# A nanobody against a cyanobacterial DUF433 protein

The starting design is a 122-residue nanobody that sits against a largely helical surface of a DUF433 domain-containing protein from Cyanophyceae, using all three CDR loops and part of its framework.

Target sequence: MVTTVNIGSLIVATSDVCAGRPRINNKRFSVEQIVTLTKEGLSPQQIVSEYSFLTLAEVHAALAYYYANPEQIEQYLEEEMAEYQQLLAQYKSR

Starting nanobody: QVQLVESGGGMVQPGGSLRLSCAASGFPVRRFAMSWVRRAPGKGPEWVSTIRQFTGVTYYADSVKGRFTISRDNAKNTLYLQMNSLKPEDTALYYCARGDEHGFFFFDFAYWGQGTQVTVSS

Structure prediction before any mutation:
């Protein structure tokens, strides 16, 4: 018997994890994070070496998701800094 | 346990330089995004600079770009901020902060040091 992995199921978005942004299924690691690491110069192999809980299939699925949805992911990347600045401005000395 | 201890602050005239250090313990600085955040008198916290986990790519607020340099020494488990061409508006309490293990700017400065005071005045 041959068991095949459903590639479409590797990337999910649920409101309760990663603020609902696309992520690796069953993991708290977002597509936008993989895209960021790639833009910073890491190959998929290097990403897996640094994050050993990720597989090459998952990293490539995230990149495929990005190439299929580039405007969505680029908007999330642009929003990341603005969201951080807002959170920081609201952050009291705890 | 996780600890962050900032040092290197002091008084300096405009145009001067200071180097801040942040000694980290309880985690390797290489594995987390590390940031400098400052709080000026009467203001809330302002992000200054971040160095990314693993890649070491650096980011700066527009107000400090070209004047400040963030770096780390993974062997000493220490984060640095080299501050050049200091201005009176750089006067603040400077904190180093650790990001979430999986996030970058994303979501959590749960771990802060005590801060080190920088005062720039003539």
């Amino acid at each position: 018997m041959v068991t095949t992995v459903n590639i479409g199921s590797l990337i999910v978005a649920t409101s309760d994890v990663c603020a609902g942004r696309p992520r690796i299924n069953n993991k708290r690691f977002s597509v936008e994070q993989i895209v960021t690491l790639t833009k910073e110069g890491l190959s998929p192999q290097q990403i897996v070496s640094e994050y050993s809980f990720l597989t090459l299939a998952e990293v490539h699925a995230a990149l495929a998701y990005y190439y299929a949805n580039p405007e969505q992911i680029e908007q999330y990347l642009e929003e990341e800094m603005a969201e951080y600045q807002q959170l920081l401005a609201q952050y009291k000395s705890r | 346990q996780v600890q962050l201890v900032e040092s290197g602050g002091g008084m300096v005239q405009p145009g001067g330089s200071l180097r801040l250090s942040c000694a980290a313990s309880g985690f390797p600085v290489r594995r987390f995004a590390m940031s400098w955040v400052r709080r000026a008198p009467g203001k809330g916290p302002e992000w200054v600079s971040t160095i990314r986990q693993f890649t070491g790519v650096t980011y700066y607020a527009d107000s400090v770009k070209g004047r400040f340099t963030i770096s780390r020494d993974n062997a000493k488990n220490t984060l640095y901020l080299q501050m050049n061409s200091l201005k009176p508006e750089d006067t603040a309490l400077y904190y180093c902060a650790r990001g979430d293990e999986h996030g970058f700017f994303f979501f959590d400065f749960a771990y802060w040091g005590q801060g080190t005071q920088v005062t720039v005045s003539s």

All structures and outcomes here are computed predictions, not laboratory measurements. Numbering is sequential along each chain and follows no antibody scheme.

In CDR1, Arg30 forms a salt bridge with target Glu50. CDR2 surrounds target Glu40 with a salt bridge from Arg52, hydrogen bonds from Thr55 and Tyr59, and packing from Val57. The phenylalanine-rich CDR3 reaches target Gln33, Thr36 and the helix around Tyr84, while framework residues cover target Leu88.

1. With isoleucine in place of Phe105, methionine in place of Phe106 and arginine in place of Phe109, the nanobody scores below the start. The original rings pack against target Cys18, Glu80, Met81 and Tyr84, and the variant has no reliable pose. Losing so much aromatic surface at once may be the cost.

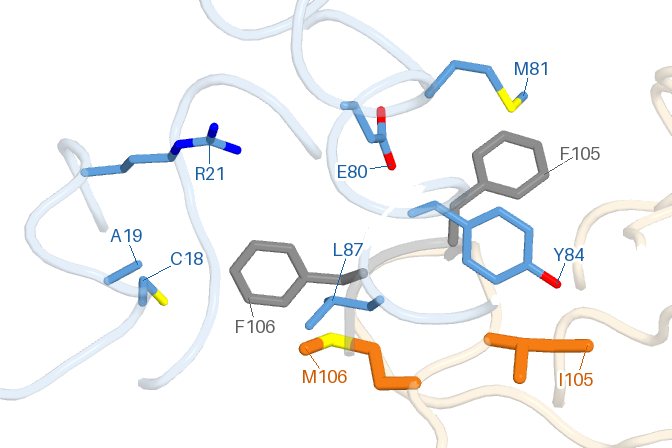
Ile105 and Met106 are overlaid on the earlier pose near target Cys18, Met81 and Tyr84, with old side chains gray, new ones orange and target residues blue. Each close-up shows one of several predicted models, with close polar atoms joined by dashes; only those that persist from model to model count as bonds in the text.

2. Valine in place of Phe54, serine in place of Phe107 and isoleucine in place of Phe109 have a large positive predicted effect, making this the best design so far. Val54 keeps the packing against target Glu50 and Tyr51, so a ring seems unnecessary there. Ser107 grazes target Leu87, whereas Phe107 has no stable partner. Phe109 lies against target Tyr84, but Ile109 packs against target Tyr91 and makes a backbone hydrogen bond to it. Any of the three could contribute.

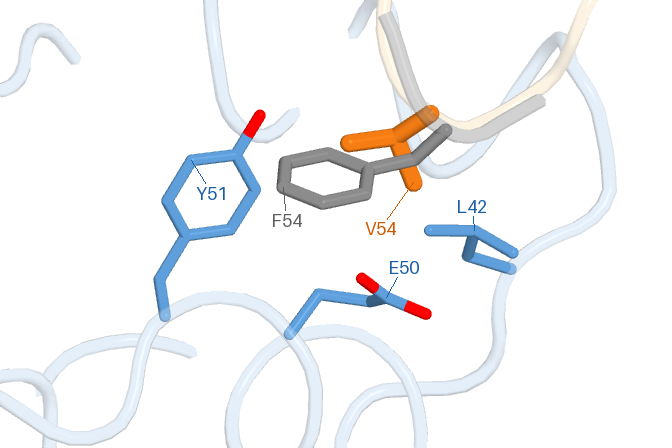
Valine replaces Phe54 beside target Leu42, Glu50 and Tyr51.

3. A variant with alanine in place of Val57, leucine in place of His102 and histidine in place of Phe105 is inferior by the score. Ala57 still touches target Glu40. Leu102 keeps the backbone hydrogen bond to target Gln33 and adds packing against target Phe29 and Tyr51. His105 meets target Glu80 but gives up the phenylalanine's contacts with target Met81 and Tyr84, which may outweigh that gain in this setting.

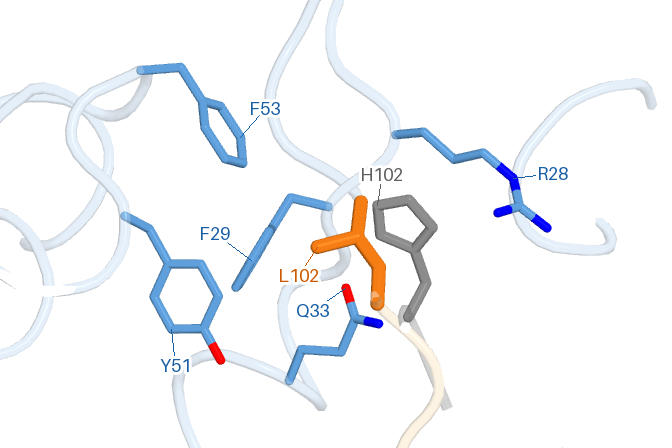
Leucine replaces His102 near target Phe29, Gln33, Tyr51 and Phe53.

4. Glutamate in place of Arg31, valine in place of Arg52 and alanine in place of Val57 score far below the best design so far. The arginines form salt bridges with target Glu50 and Glu40, respectively, and the variant cannot be placed with confidence. Removing both bridges and putting an acid near target Glu50 probably spoils the charge match.

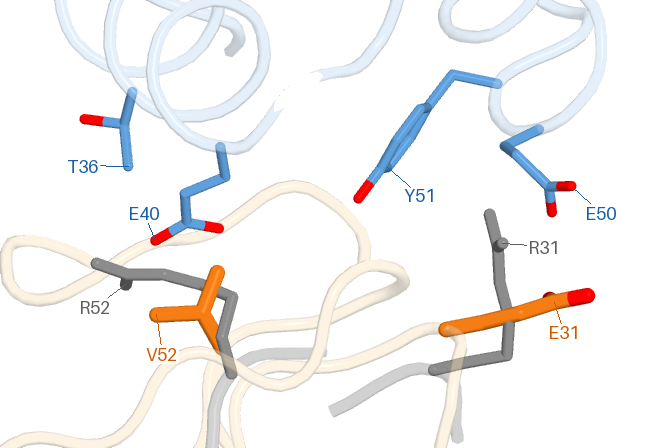
Glu31 and Val52 replace arginines, shown with target Glu40 and Glu50.

5. For glutamine in place of Ala33, alanine in place of Val57 and leucine in place of His102, the predicted effect is positive, and all three are carried forward. Leu102 keeps the backbone bond to target Gln33 and lies against target Tyr51 and Phe53, a natural setting for a hydrophobic side chain. Ala57 stays on target Glu40. Binder Tyr59 and Phe105 gain packing against target Glu40 and Glu80, respectively. The binder's own Gln33 has no steady partner, so direct contacts do not explain its part.

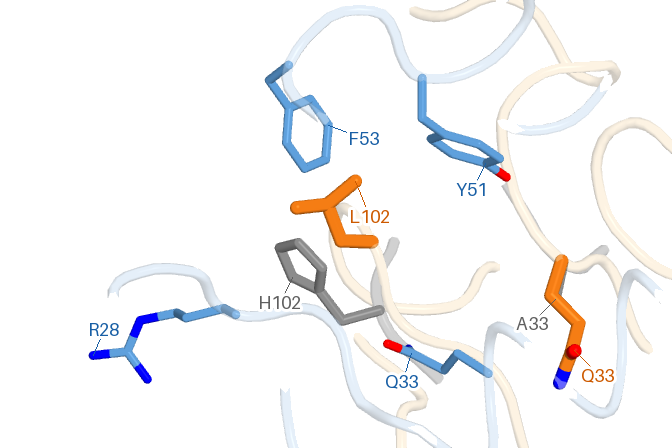
Binder Leu102 and Gln33 replace histidine and alanine, shown with target Gln33, Tyr51 and Phe53.

6. With phenylalanine in place of Val54, glycine in place of Leu102 and arginine in place of Phe105, the variant is far inferior by the score. Phe54 touches the same residues as valine. Gly102 retains the backbone bond but has no side chain to offer the target's rings. Arg105 bridges to target Glu83, yet approaches the like charge of target Arg21. Binder Arg31 also loses its bonds to target Glu50, so several costs probably add up.

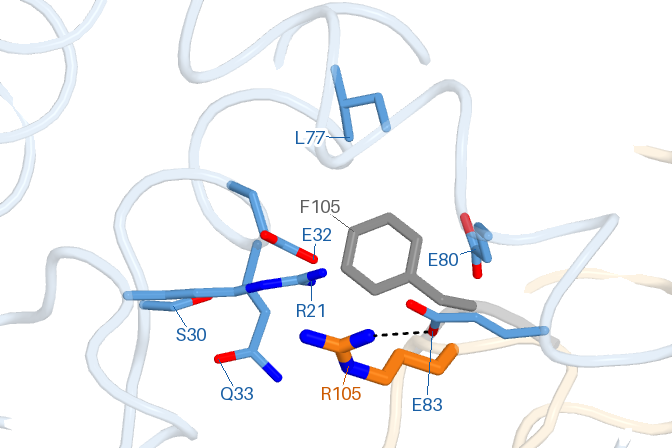
Arginine replaces Phe105 near target Arg21, Glu80 and Glu83.

7. Glutamine in place of Arg30, methionine in place of Thr55 and threonine in place of Ser107 have a large negative predicted effect. Position 30 loses its salt bridge to target Glu50. Met55 still touches target Leu42 but lacks the hydroxyl that bonds to target Glu40, and binder Tyr59 lets go of that glutamate too. New contacts, including Thr107 against target Tyr84 and Leu87, apparently cannot compensate.

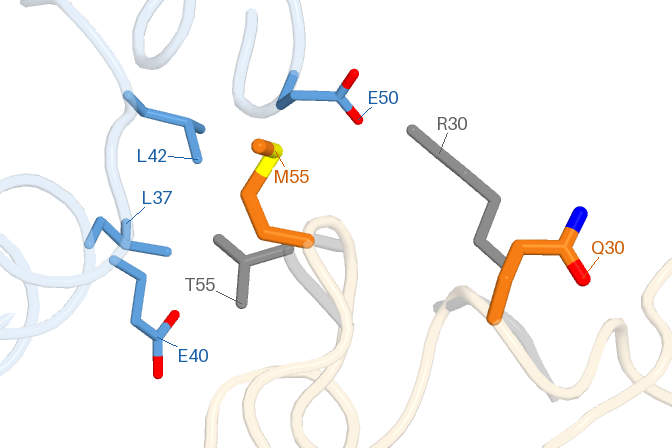
Met55 and Gln30 replace threonine and arginine, shown with target Glu40, Leu42 and Glu50.

8. A variant with arginine in place of Asp100, serine in place of Gly103 and histidine in place of Phe105 is superior by the score and becomes the best design so far. His105 hydrogen-bonds to target Glu80, where phenylalanine only packs. Neither Arg100 nor Ser103 holds a steady contact, though Gly103 brushes target Gln33. Binder Tyr59 takes over from Trp47 against target Met81. The new bond is a plausible benefit, but His105 also appears in the inferior variant 3, so its value may depend on its neighbours.

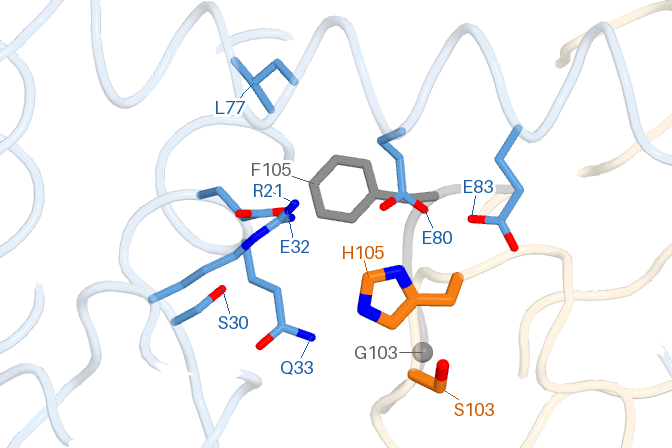
His105 and Ser103 replace phenylalanine and glycine, shown with target Gln33 and Glu80.

9. Leucine in place of Arg52, tyrosine in place of Gln53 and tyrosine in place of Ala57 score far below variant 8, with no dependable pose. Arg52 supplies a salt bridge to target Glu40, and Gln53 a hydrogen bond to target Tyr51. Leucine cannot pair with an acid, and a large ring at 57 may also crowd it.

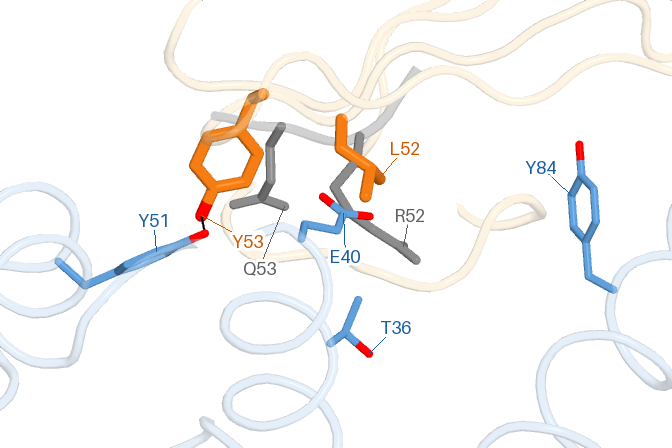
Leu52 and Tyr53 replace arginine and glutamine, shown with target Glu40 and Tyr51.

10. For proline in place of Arg31, histidine in place of Tyr59 and leucine in place of Phe106, the predicted effect is strongly negative. The pose becomes uncertain. Beforehand, Arg31 holds both the side chain and backbone of target Glu50, Tyr59 bonds to target Glu40, and Phe106 rests on target Tyr84. Proline removes the charge and may also distort CDR1.

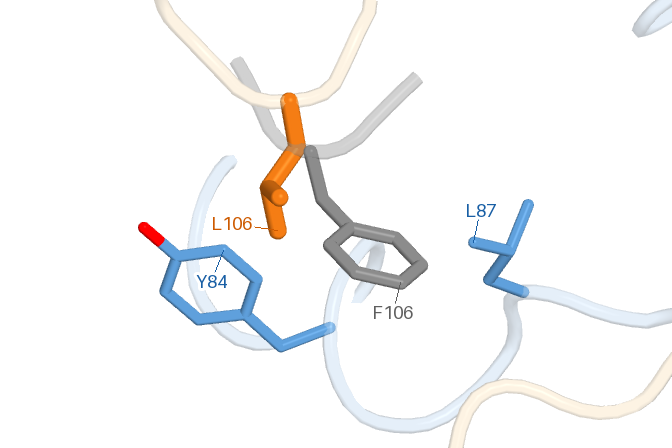
Leucine replaces Phe106, overlaid on the earlier pose beside target Tyr84 and Leu87.

11. Isoleucine in place of Thr55, proline in place of Tyr59 and isoleucine in place of Phe106 leave the design far inferior by the score. No convincing pose emerges. Two hydroxyls that bond to target Glu40 disappear, along with a ring against target Tyr84, and either loss could matter.

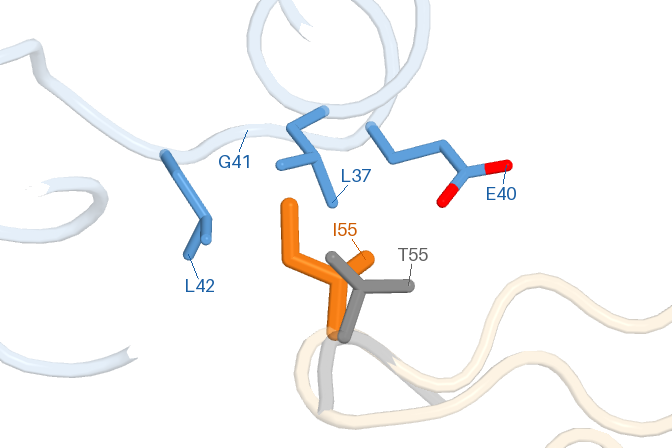
Isoleucine replaces Thr55, overlaid on the earlier pose near target Glu40 and Leu42.

12. With serine in place of Arg31, aspartate in place of binder Gln33 and arginine in place of Ser107, the variant scores far below the best design so far. Its placement is unresolved. Binder Gln33 and Ser107 only graze target Tyr84 and Glu83, so losing Arg31's bridge to target Glu50 is the clearest suspect, though the new charges may contribute.

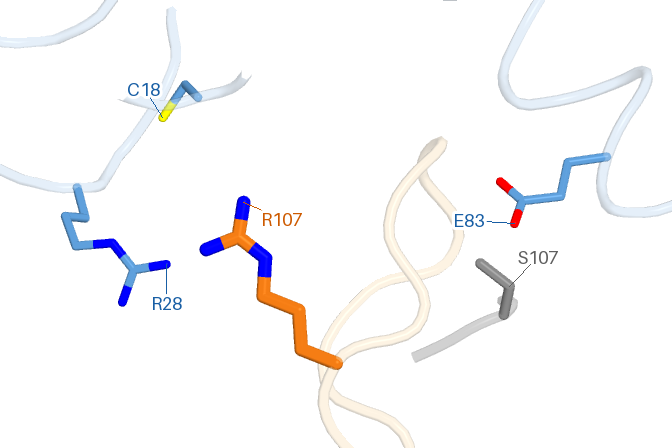
Arginine replaces Ser107, overlaid on the earlier pose near target Cys18, Arg28 and Glu83.

13. Tyrosine in place of Arg52, isoleucine in place of Leu102 and threonine in place of Ser107 have a large negative predicted effect, leaving no trustworthy pose. The salt bridge to target Glu40 is again removed. Isoleucine, branching nearer the backbone, may also fit target Tyr51 and Phe53 less well than leucine.

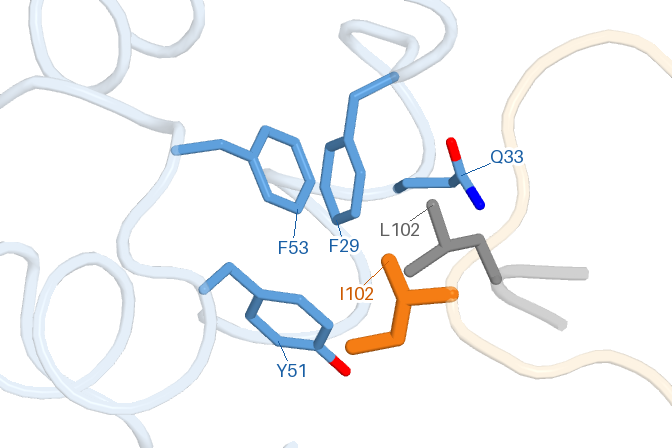
Isoleucine replaces Leu102, overlaid on the earlier pose near target Gln33, Tyr51 and Phe53.

14. A variant with alanine in place of Val54, glutamate in place of Tyr59 and leucine in place of Phe106 is far inferior by the score. It cannot be positioned reliably. Glu59 would put an acid where tyrosine bonds to target Glu40, suggesting repulsion, while the smaller Ala54 and Leu106 offer less surface to target Tyr51 and Tyr84.

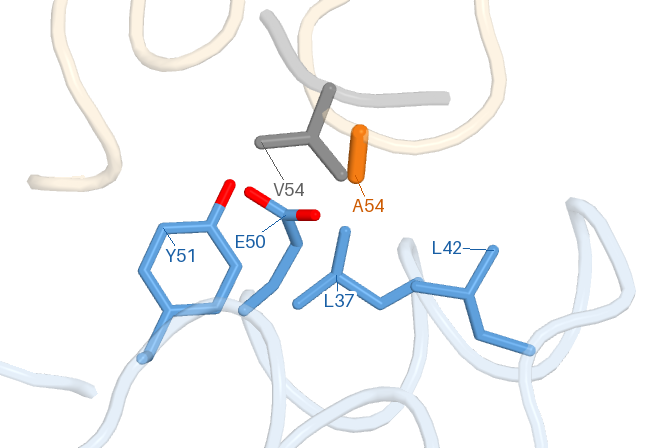
Alanine replaces Val54, shown with target Leu42, Glu50 and Tyr51.

15. Tyrosine in place of Arg31, glutamine in place of Thr55 and tyrosine in place of Ser107 score far below the best design so far, and the pose is doubtful. Tyrosine cannot reproduce Arg31's bridge to target Glu50, and glutamine may be too long to copy threonine's bond to target Glu40. Tyr107 adds bulk where serine just reaches target Glu83.

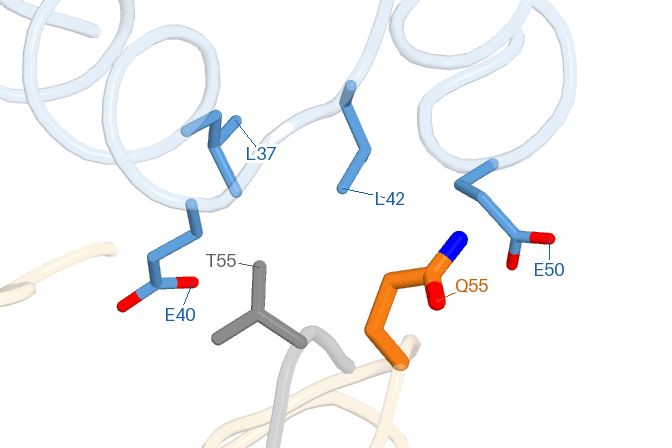
Glutamine replaces Thr55, shown with target Leu37, Glu40 and Leu42.

16. For tyrosine in place of Phe32, alanine in place of binder Gln33 and tyrosine in place of Leu102, the predicted effect is negative. Tyr102 preserves leucine's contacts, and position 32 has no steady partner either way. Ala33 loses a light touch on target Tyr84, and binder Gln53 loses its hydrogen bond to target Tyr51, which may explain the decline.

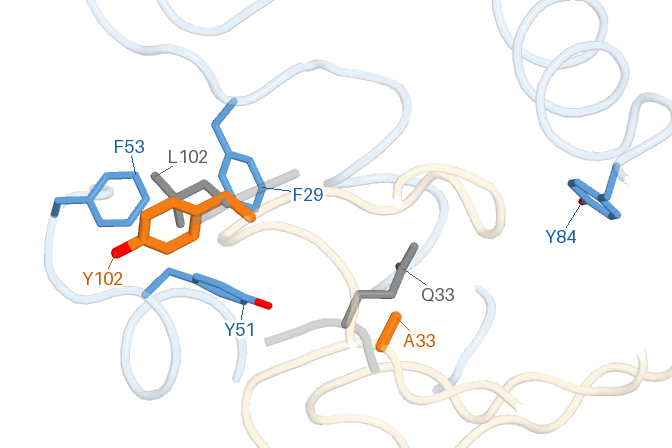
Tyr102 and Ala33 replace leucine and glutamine, shown with target Tyr51, Phe53 and Tyr84.

The overall best is variant 8, which scores far above the start and has a confidently predicted interface. It carries Gln33, Val54, Ala57, Arg100, Leu102, Ser103, His105, Ser107 and Ile109.

Final nanobody: QVQLVESGGGMVQPGGSLRLSCAASGFPVRRFQMSWVRRAPGKGPEWVSTIRQVTGATYYADSVKGRFTISRDNAKNTLYLQMNSLKPEDTALYYCARGRELSFHFSDIAYWGQGTQVTVSS

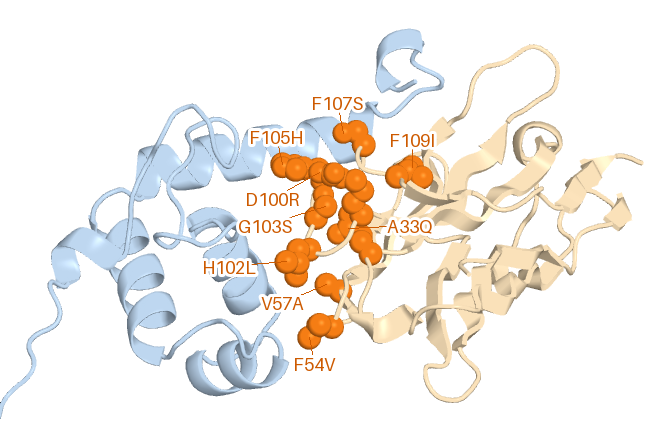
The final complex shows the target in pale blue and the binder in pale orange, with side chains that differ from the start as orange spheres.

Because the mutations come in groups, preferences at single positions remain inferences. The predictions chiefly favor a binder that satisfies two target glutamates: Arg30 and Arg31 for target Glu50, and Arg52 with the hydroxyls of Thr55 and Tyr59 for target Glu40. Every variant that replaces one of these five scores far lower.

Around that polar core, they favor compact side chains at binder positions 54 and 57, a hydrogen-bonding glutamine at 53, and leucine at 102 against target Tyr51 and Phe53. Binder Phe104 covers target Thr36 and Leu37, Trp47 and Phe106 give aromatic packing against target Tyr84, and His105 can bond to target Glu80. They disfavor acids facing the two glutamates, loss of those glutamates' partners, and a positive charge beside target Arg21.